The target is actin-related protein 2/3 complex subunit 3.

Target sequence: MPAYHSTFLTEESADNRIVGNIVLLPIHSKFRGPAYTPEQEYDIVEEVLDLFRANSFFKNFDINGPADRLLIYGILFVSDCLSKLNKSVNYKEAVKVLNNLSLDSFSLPGDIGFPLNSYFQPPANRNEADLLRSYLQQFRQELADRLLSRIYAGDESTPSKYWLAFTKRRFMNTSL

Starting nanobody, numbered sequentially along the chain: EVQLVESGGGLVQAGGSLRLSCVASGIDVREELIAWYRQPPGNERDWVATIVGRRLDYADSVKGRFTVSRDNAKNTLYLQMNSLEPEDTATYYCWDFFNEIWGQGTLVTVSS

Here is the predicted structure of the unmutated complex.
């Protein structure tokens, strides 16, 4: 079984933006933000959600490049989202909880509270920090929205057992 | 109970094509990580391909020749095998990562 790394390192255009050592990959989004729109339908947001459950079984993750760092960030955020849910939470309640979480303030690489500072480089300056913060805000909102769709696709009153099995997992033994 | 049943194996000439099926019960193929493995005669099981969500991965030896697809209405995975070579001769298994369940396998023989 191969490693569950991001595929975008091999299919990215030369126009990708990097802040620190994270690439700001294009995403399809209904939320305002600085992300470009990708040409293909499959984006890093879908990739995070596809790889989340399998990757939660690994204690260590060998980072192959800046797209893997965005993947790691996304997996950690999905883990945080799932930690707010249980089988008693219906779709409408989950929307409220995850929207609040996606809009909460959060740390950036280089901040004292940021997990995995040993693997992530801080933004080089204030303008790059502002860009990264805006991108991650958009990324978090899109992840939360699509996660909700996956969790409640079959039943708005009851969240999917396939996702709730991971509410207590700690990817790379950390959290955002 | 989780069950995986492979079918579609058989004898095929080198250069030919074959489509294997993996019918799942007790799980939703849309929610699972499912992989195809193969076991050549007298050898260990080798990974062939994986599907999870919309993500597809293939072993280098089969890239460009094999394609995994999913029919959600039938709760079934397919392995389309093109440009078959005698080295592809093996029993092919599907495997569910999260439940750790194997199918019974389907034999593919590629004659030269």
């Amino acid at each position: 079984m191969p490693a569950y790394h991001s595929t975008f390192l091999t299919e990215e255009s030369a126009d990708n933006r990097i802040v620190g050592n994270i690439v700001l990959l294009p995403i399809h989004s209904k939320f305002r933000g600085p992300a470009y729109t990708p040409e293909q339908e499959y984006d890093i947001v879908e990739e995070v959600l596809d790889l989340f459950r399998a990757n939660s079984f690994f204690k260590n993750f060998d980072i192959n490049g800046p797209a893997d760092r965005l993947l790691i960030y996304g997996i950690l955020f999905v883990s945080d989202c799932l930690s707010k849910l249980n089988k008693s939470v219906n779709y409408k309640e989950a929307v409220k909880v995850l929207n609040n979480l996606s809009l909460d303030s959060f740390s950036l690489p280089g901040d004292i509270g940021f997990p995995l500072n040993s693997y992530f480089q801080p933004p080089a300056n204030r303008n790059e920090a502002d860009l990264l913060r805006s991108y991650l805000q958009q990324f978090r909102q899109e992840l939360a929205d699509r996660l909700l769709s996956r969790i409640y696709a079959g039943d708005e009153s009851t969240p999917s057992k396939y996702w709730l099995a991971f509410t207590k997992r700690r990817f790379m033994n950390t959290s955002l | 109970e989780v069950q995986l049943v492979e079918s579609g194996g058989g004898l095929v000439q080198a250069g030919g094509s074959l489509r294997l099926s993996c019918v799942a019960s007790g799980i939703d193929v849309r929610e699972e990580l499912i992989a195809w493995y193969r076991q050549p005669p007298g050898n260990e099981r080798d990974w062939v391909a994986t599907i999870v969500g919309r993500r597809l991965d293939y072993a280098d030896s089969v890239k460009g020749r094999f394609t995994v697809s999913r029919d959600n209405a039938k709760n079934t995975l397919y392995l389309q095998m093109n440009s078959l070579e005698p080295e592809d001769t093996a029993t092919y298994y599907c495997w569910d990562f999260f439940n750790e369940i194997w199918g019974q396998g389907t034999l593919v023989t590629v004659s030269s």

Every structure and binding effect described here is a computer prediction, not a measurement.

## E32L

What happens with E32L, where the binder's glutamate only grazes target R53 and Y162? The design ranks far worse than its parent, the starting nanobody. The leucine finds no lasting contact, and binder E31 loses its backbone hydrogen bond to target R53, which suggests a disturbed CDR1 loop.

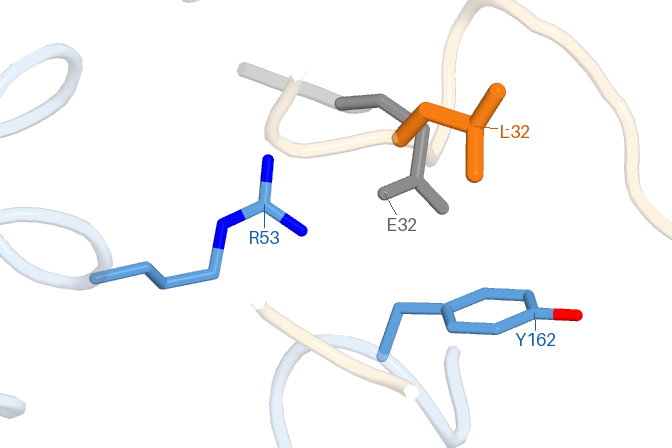
E32L beside target R53 and Y162, with the old side chain in gray, the new one in orange and target residues in blue. In every panel, a dashed line is a polar contact in that particular model; the description keeps to bonds found in a majority of the models.

## D28I, F97A and F98Y

Binder D28 rests on target Y162, F97 on target A54 and F57, and F98 on target R53, A54, F57 and F166. How do D28I, F97A and F98Y fare together? They are predicted to impair binding severely. The complex cannot be modelled reliably, so no single change can be blamed.

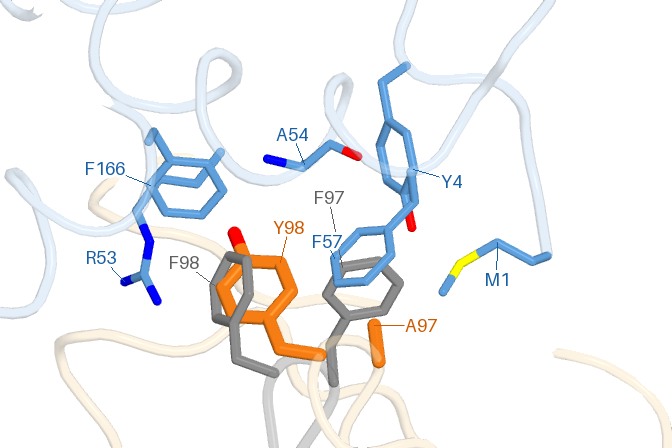
F97A and F98Y near target R53, A54, F57 and F166.

## I27S, L33K and T50I

What about I27S, L33K and T50I? Binder I27 brushes target Y162, binder L33 leans on target Y4, and binder T50 has no stable partner. This design comes out far behind in the prediction, without a dependable binding mode. A charge in place of the hydrophobic L33 may contribute.

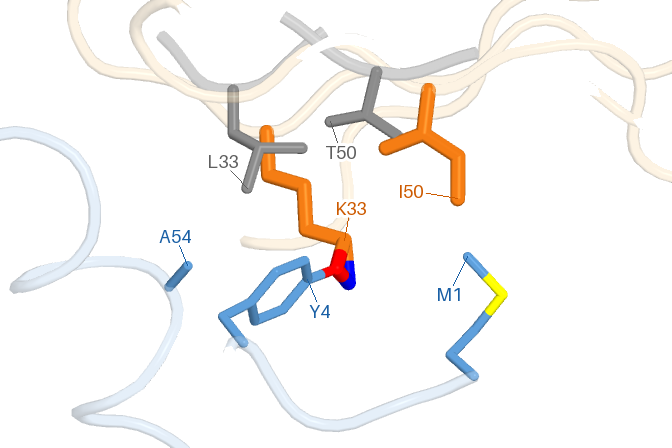
L33K and T50I with target M1, Y4 and A54.

## R55L

In the binder's CDR2, R55 forms a salt bridge with target E47, hydrogen-bonds through backbone atoms with target H5 and D50, and lies against target T7 and L51. What does R55L do? The result is expected to be a much weaker binder, with no reliable placement. Leucine cannot supply arginine's charge or side-chain hydrogen bonds, which probably explains it.

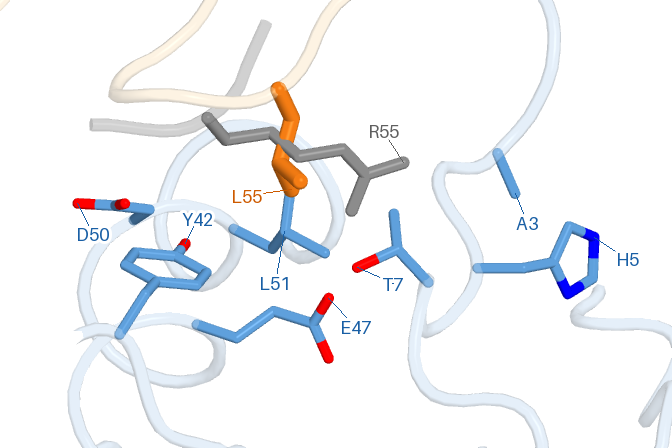
R55L among target H5, T7, E47, D50 and L51.

## A35P, G53P and F98W

Binder A35 makes no regular contact, G53 skims target D50, and F98 occupies the patch around target F57. How do A35P, G53P and F98W compare with the parent? They rank far worse and leave the binding geometry uncertain. The prolines may strain the backbone, or tryptophan may be too bulky.

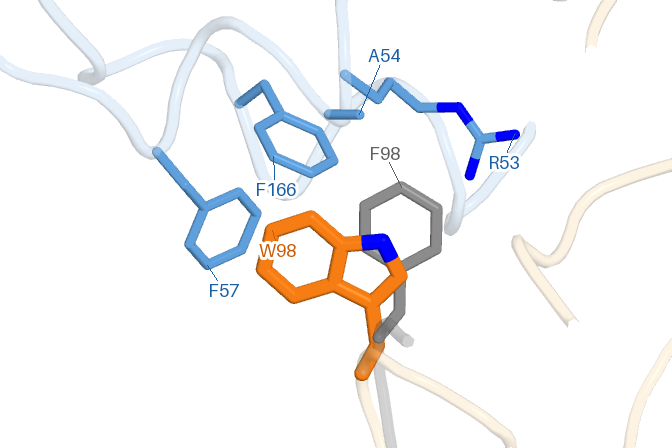
F98W laid onto the parent's pose, with target R53, A54, F57 and F166.

## E100L

Does E100L matter, given that this binder CDR3 glutamate has no lasting target contact? The change is predicted to improve binding, and this design becomes the parent. Leucine finds no partner either, although binder F97 now reaches target F58. Any benefit is presumably indirect, perhaps through the loop's shape.

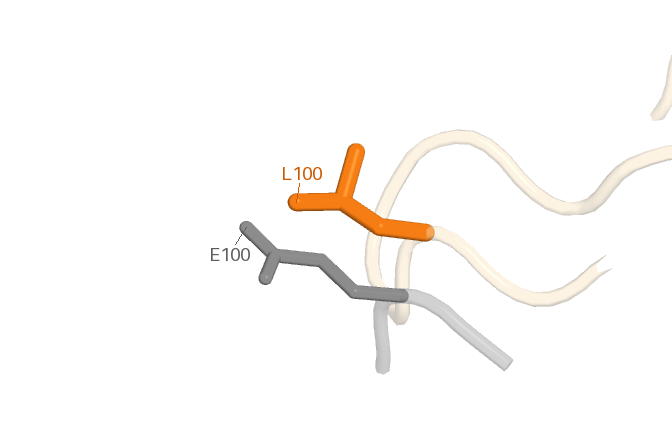
E100L, with no target residue close enough to draw.

## R55V

How does R55V fare in place of the binder arginine that pairs with target E47? It is computed to be highly unfavorable, and no trustworthy complex emerges. As with leucine, the likely problem is a short, nonpolar side chain at a site suited to a long, charged one.

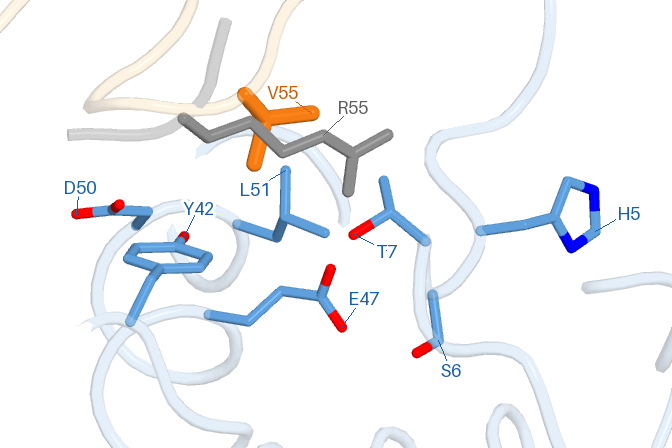
R55V among target H5, T7, E47, D50 and L51.

## F98V

Binder F98 now sits against target R53, A54 and F57. What if F98V shrinks it? The design falls far behind in the prediction. Valine touches target F166 instead, and binder F97 loses target A54 and F58, so the ring may help seat CDR3.

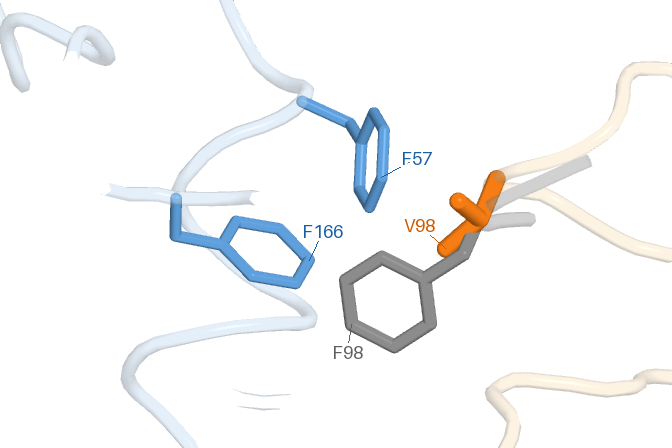
F98V near target F57 and F166, with the parent laid onto the new pose.

## D28N, V52T and F98M

What comes of D28N, V52T and F98M? Binder D28 contacts target Y162, V52 grazes target D50 and L51, and F98 meets target R53, A54 and F57. The combination ranks worse. Binder N28 and T52 gain backbone-mediated hydrogen bonds to target Y162 and D50 respectively, while M98 shifts to target F166. The new bonds may not make up for the missing ring.

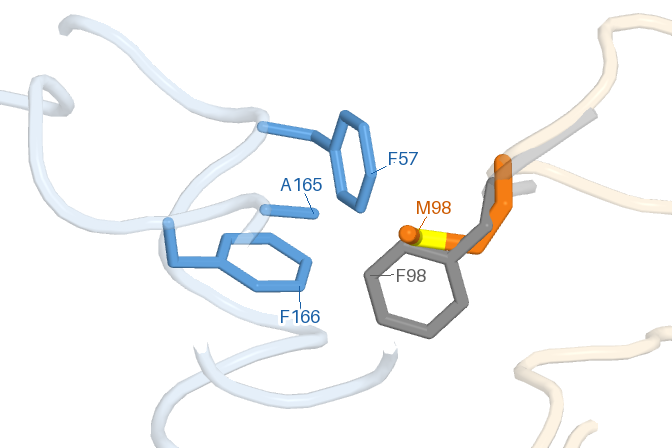
F98M near target F57, A165 and F166, with the parent laid onto the new pose.

## D28Y, L33R and F98L

Binder D28, L33 and F98 lie against target Y162, Y4 and the F57 patch, respectively. What is the effect of D28Y, L33R and F98L? A far weaker binder is expected. Its position is too uncertain for contacts to explain why.

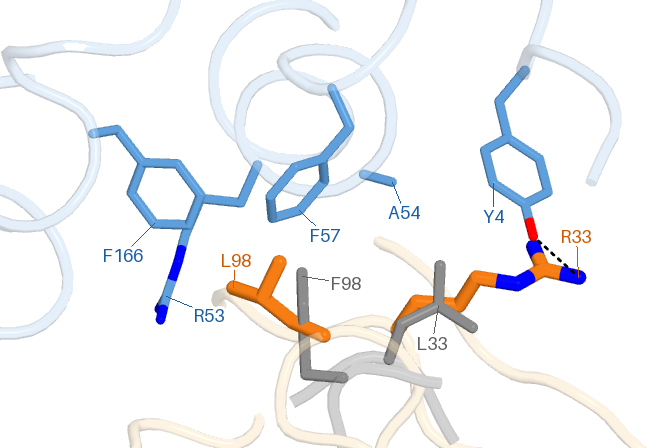
L33R and F98L with target Y4, R53, A54, F57 and F166.

## L33I

L33I just moves a branch on the binder side chain that touches target Y4. Does that register? It is predicted to impair binding sharply. Isoleucine contacts target A54 instead of Y4, and binder F98 loses its contact with that alanine. Shape seems to matter here as well as hydrophobicity.

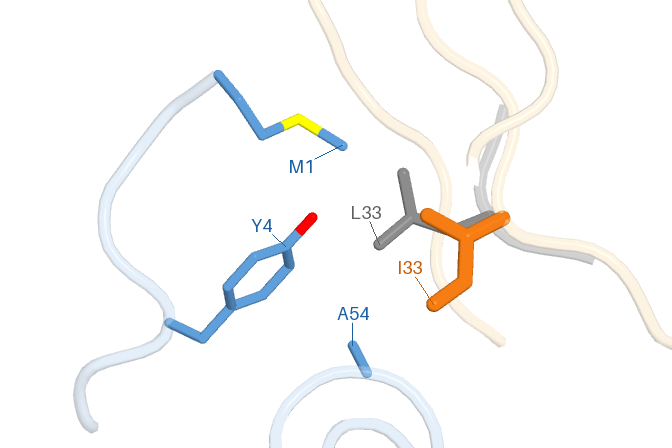
L33I beside target M1, Y4 and A54.

## I27V, F97W and F98M

How do I27V, F97W and F98M play out? Binder I27 brushes target Y162, F97 contacts target M1, A54, F57 and F58, and F98 meets target R53, A54 and F57. The design comes out behind in the prediction. Tryptophan keeps only target M1 and F57, while methionine moves to target Y162 and F166. Losing the binder's F98 ring is again a plausible cause.

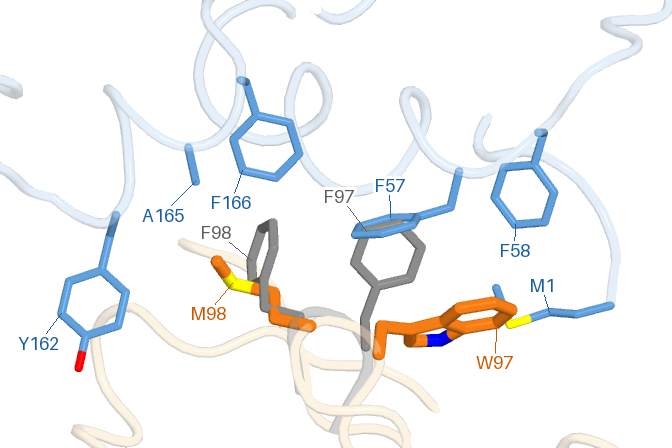
F97W and F98M near target M1, F57, Y162 and F166, with the parent laid onto the new pose.

## F97Q

What if F97Q puts a polar side chain where the binder's ring touches target M1, A54, F57 and F58? The change is computed to be favorable and joins E100L in the parent. Glutamine stays against target M1 and hydrogen-bonds to the backbone of target A54. Phenylalanine's side chain cannot form that bond, which may explain the gain.

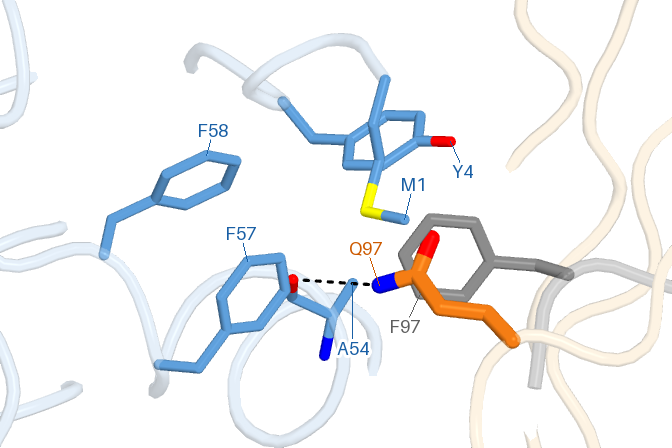
F97Q with target M1, A54, F57 and F58.

## I27V, E32I and I34L

In the binder's CDR1, I27 skims target Y162, E32 now rests on it, and I34 has no stable target contact. What do I27V, E32I and I34L do together? The design ranks better and becomes the parent. Binder V27 and I32 both lie against target Y162, while binder L34 still has no partner. Binder F98 gains target Y162 and A165, and binder Q97 bonds to the backbone of target R53.

A more hydrophobic surface around the tyrosine may help. However, no change is isolated here, and E32L ranks far worse in the starting nanobody, so shape or context probably matters too.

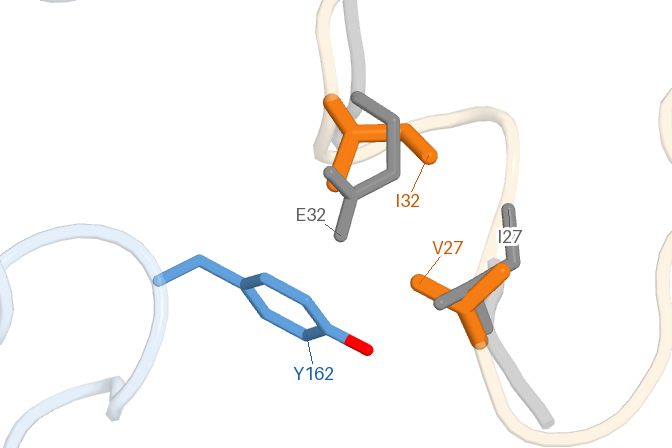
I27V and E32I beside target Y162.

## F98L

With binder F98 now against target Y162, A165 and F166, how does F98L fare? It ranks far worse. Leucine keeps the aromatic neighbors but misses target A165, and binder Q97 loses its bond to target R53. Leucine apparently fills this space less well than a flat ring.

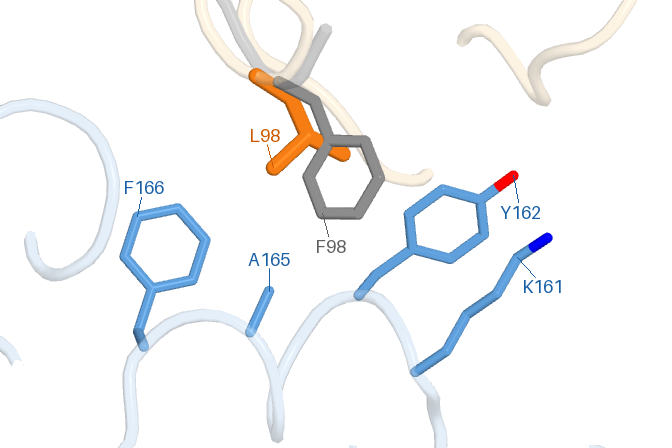
F98L among target K161, Y162, A165 and F166.

## D57I

Binder D57, in CDR2, leans on target Y4. What does D57I bring? The prediction puts it far behind the parent. Isoleucine still touches that tyrosine, but binder T50 loses its hydrogen bond to it, and CDR1 loses contacts with target Y162. The aspartate may help keep these neighbors aligned.

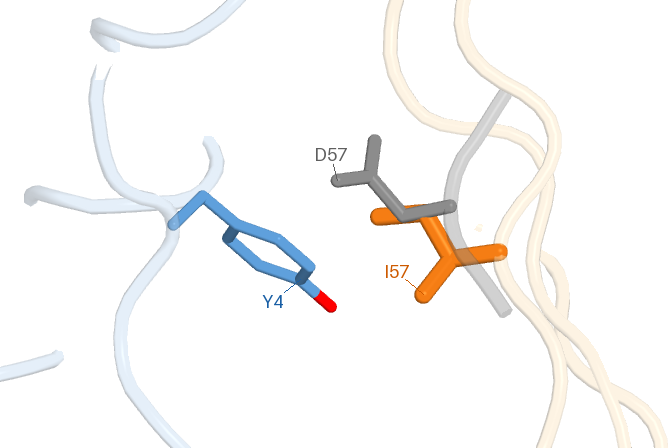
D57I beside target Y4.

## R54F

What about R54F, where the binder's arginine lies along target Y42 and makes a backbone hydrogen bond with target D50? The change is computed to be strongly unfavorable. The backbone bond survives, but the tyrosine contact goes. A positive side chain probably suits this acidic stretch of the target better.

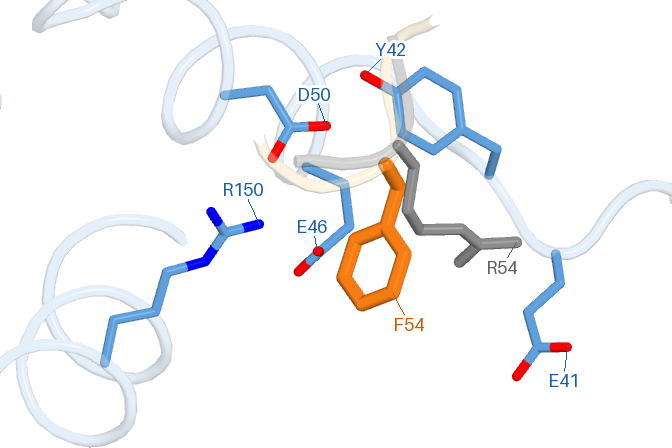
R54F near target E41, Y42, E46 and D50.

## F98D

F98D places a charge where the binder's ring meets target Y162, A165 and F166. What follows? This design is expected to bind much more weakly. Aspartate forms a salt bridge with target R53 and keeps Y162, but gives up A165 and F166. The ion pair seems a poor trade for that nonpolar contact.

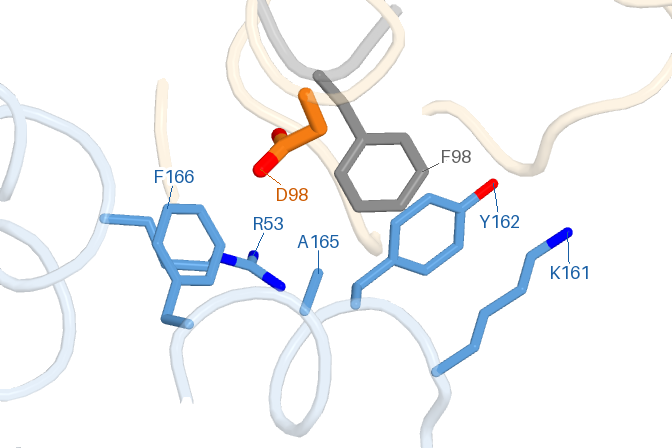
F98D with target R53, Y162, A165 and F166.

## What this target wants

The best design carries I27V, E32I, I34L, F97Q and E100L. It ranks far better than the starting nanobody, and its interface is predicted with confidence.

Final sequence: EVQLVESGGGLVQAGGSLRLSCVASGVDVREILLAWYRQPPGNERDWVATIVGRRLDYADSVKGRFTVSRDNAKNTLYLQMNSLEPEDTATYYCWDQFNLIWGQGTLVTVSS

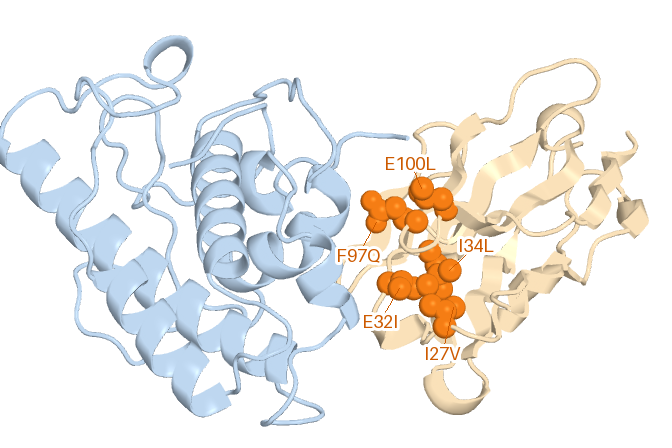
The final complex, with the target in pale blue, the binder in pale orange and the changed side chains as orange spheres.

In the binder's CDR2, the predictions favor arginine at 55 to pair with target E47, arginine at 54 beside target Y42, and aspartate at 57 next to target Y4. The hydrophobic replacements tried at these positions all rank far worse.

In CDR3, they favor phenylalanine at 98, against target Y162, A165 and F166. Valine, leucine and aspartate each rank far worse there, while tyrosine, tryptophan and methionine appear only in combinations that fall behind. At binder position 97, a glutamine that bonds to the target backbone ranks above phenylalanine, and at 100 leucine ranks above glutamate despite having no lasting target contact.

In CDR1, they favor leucine at 33 against target Y4 and A54, where even isoleucine is best avoided. Binder V27, I32 and L34 are supported only as a set, with the first two joining binder D28 and E31 around target Y162.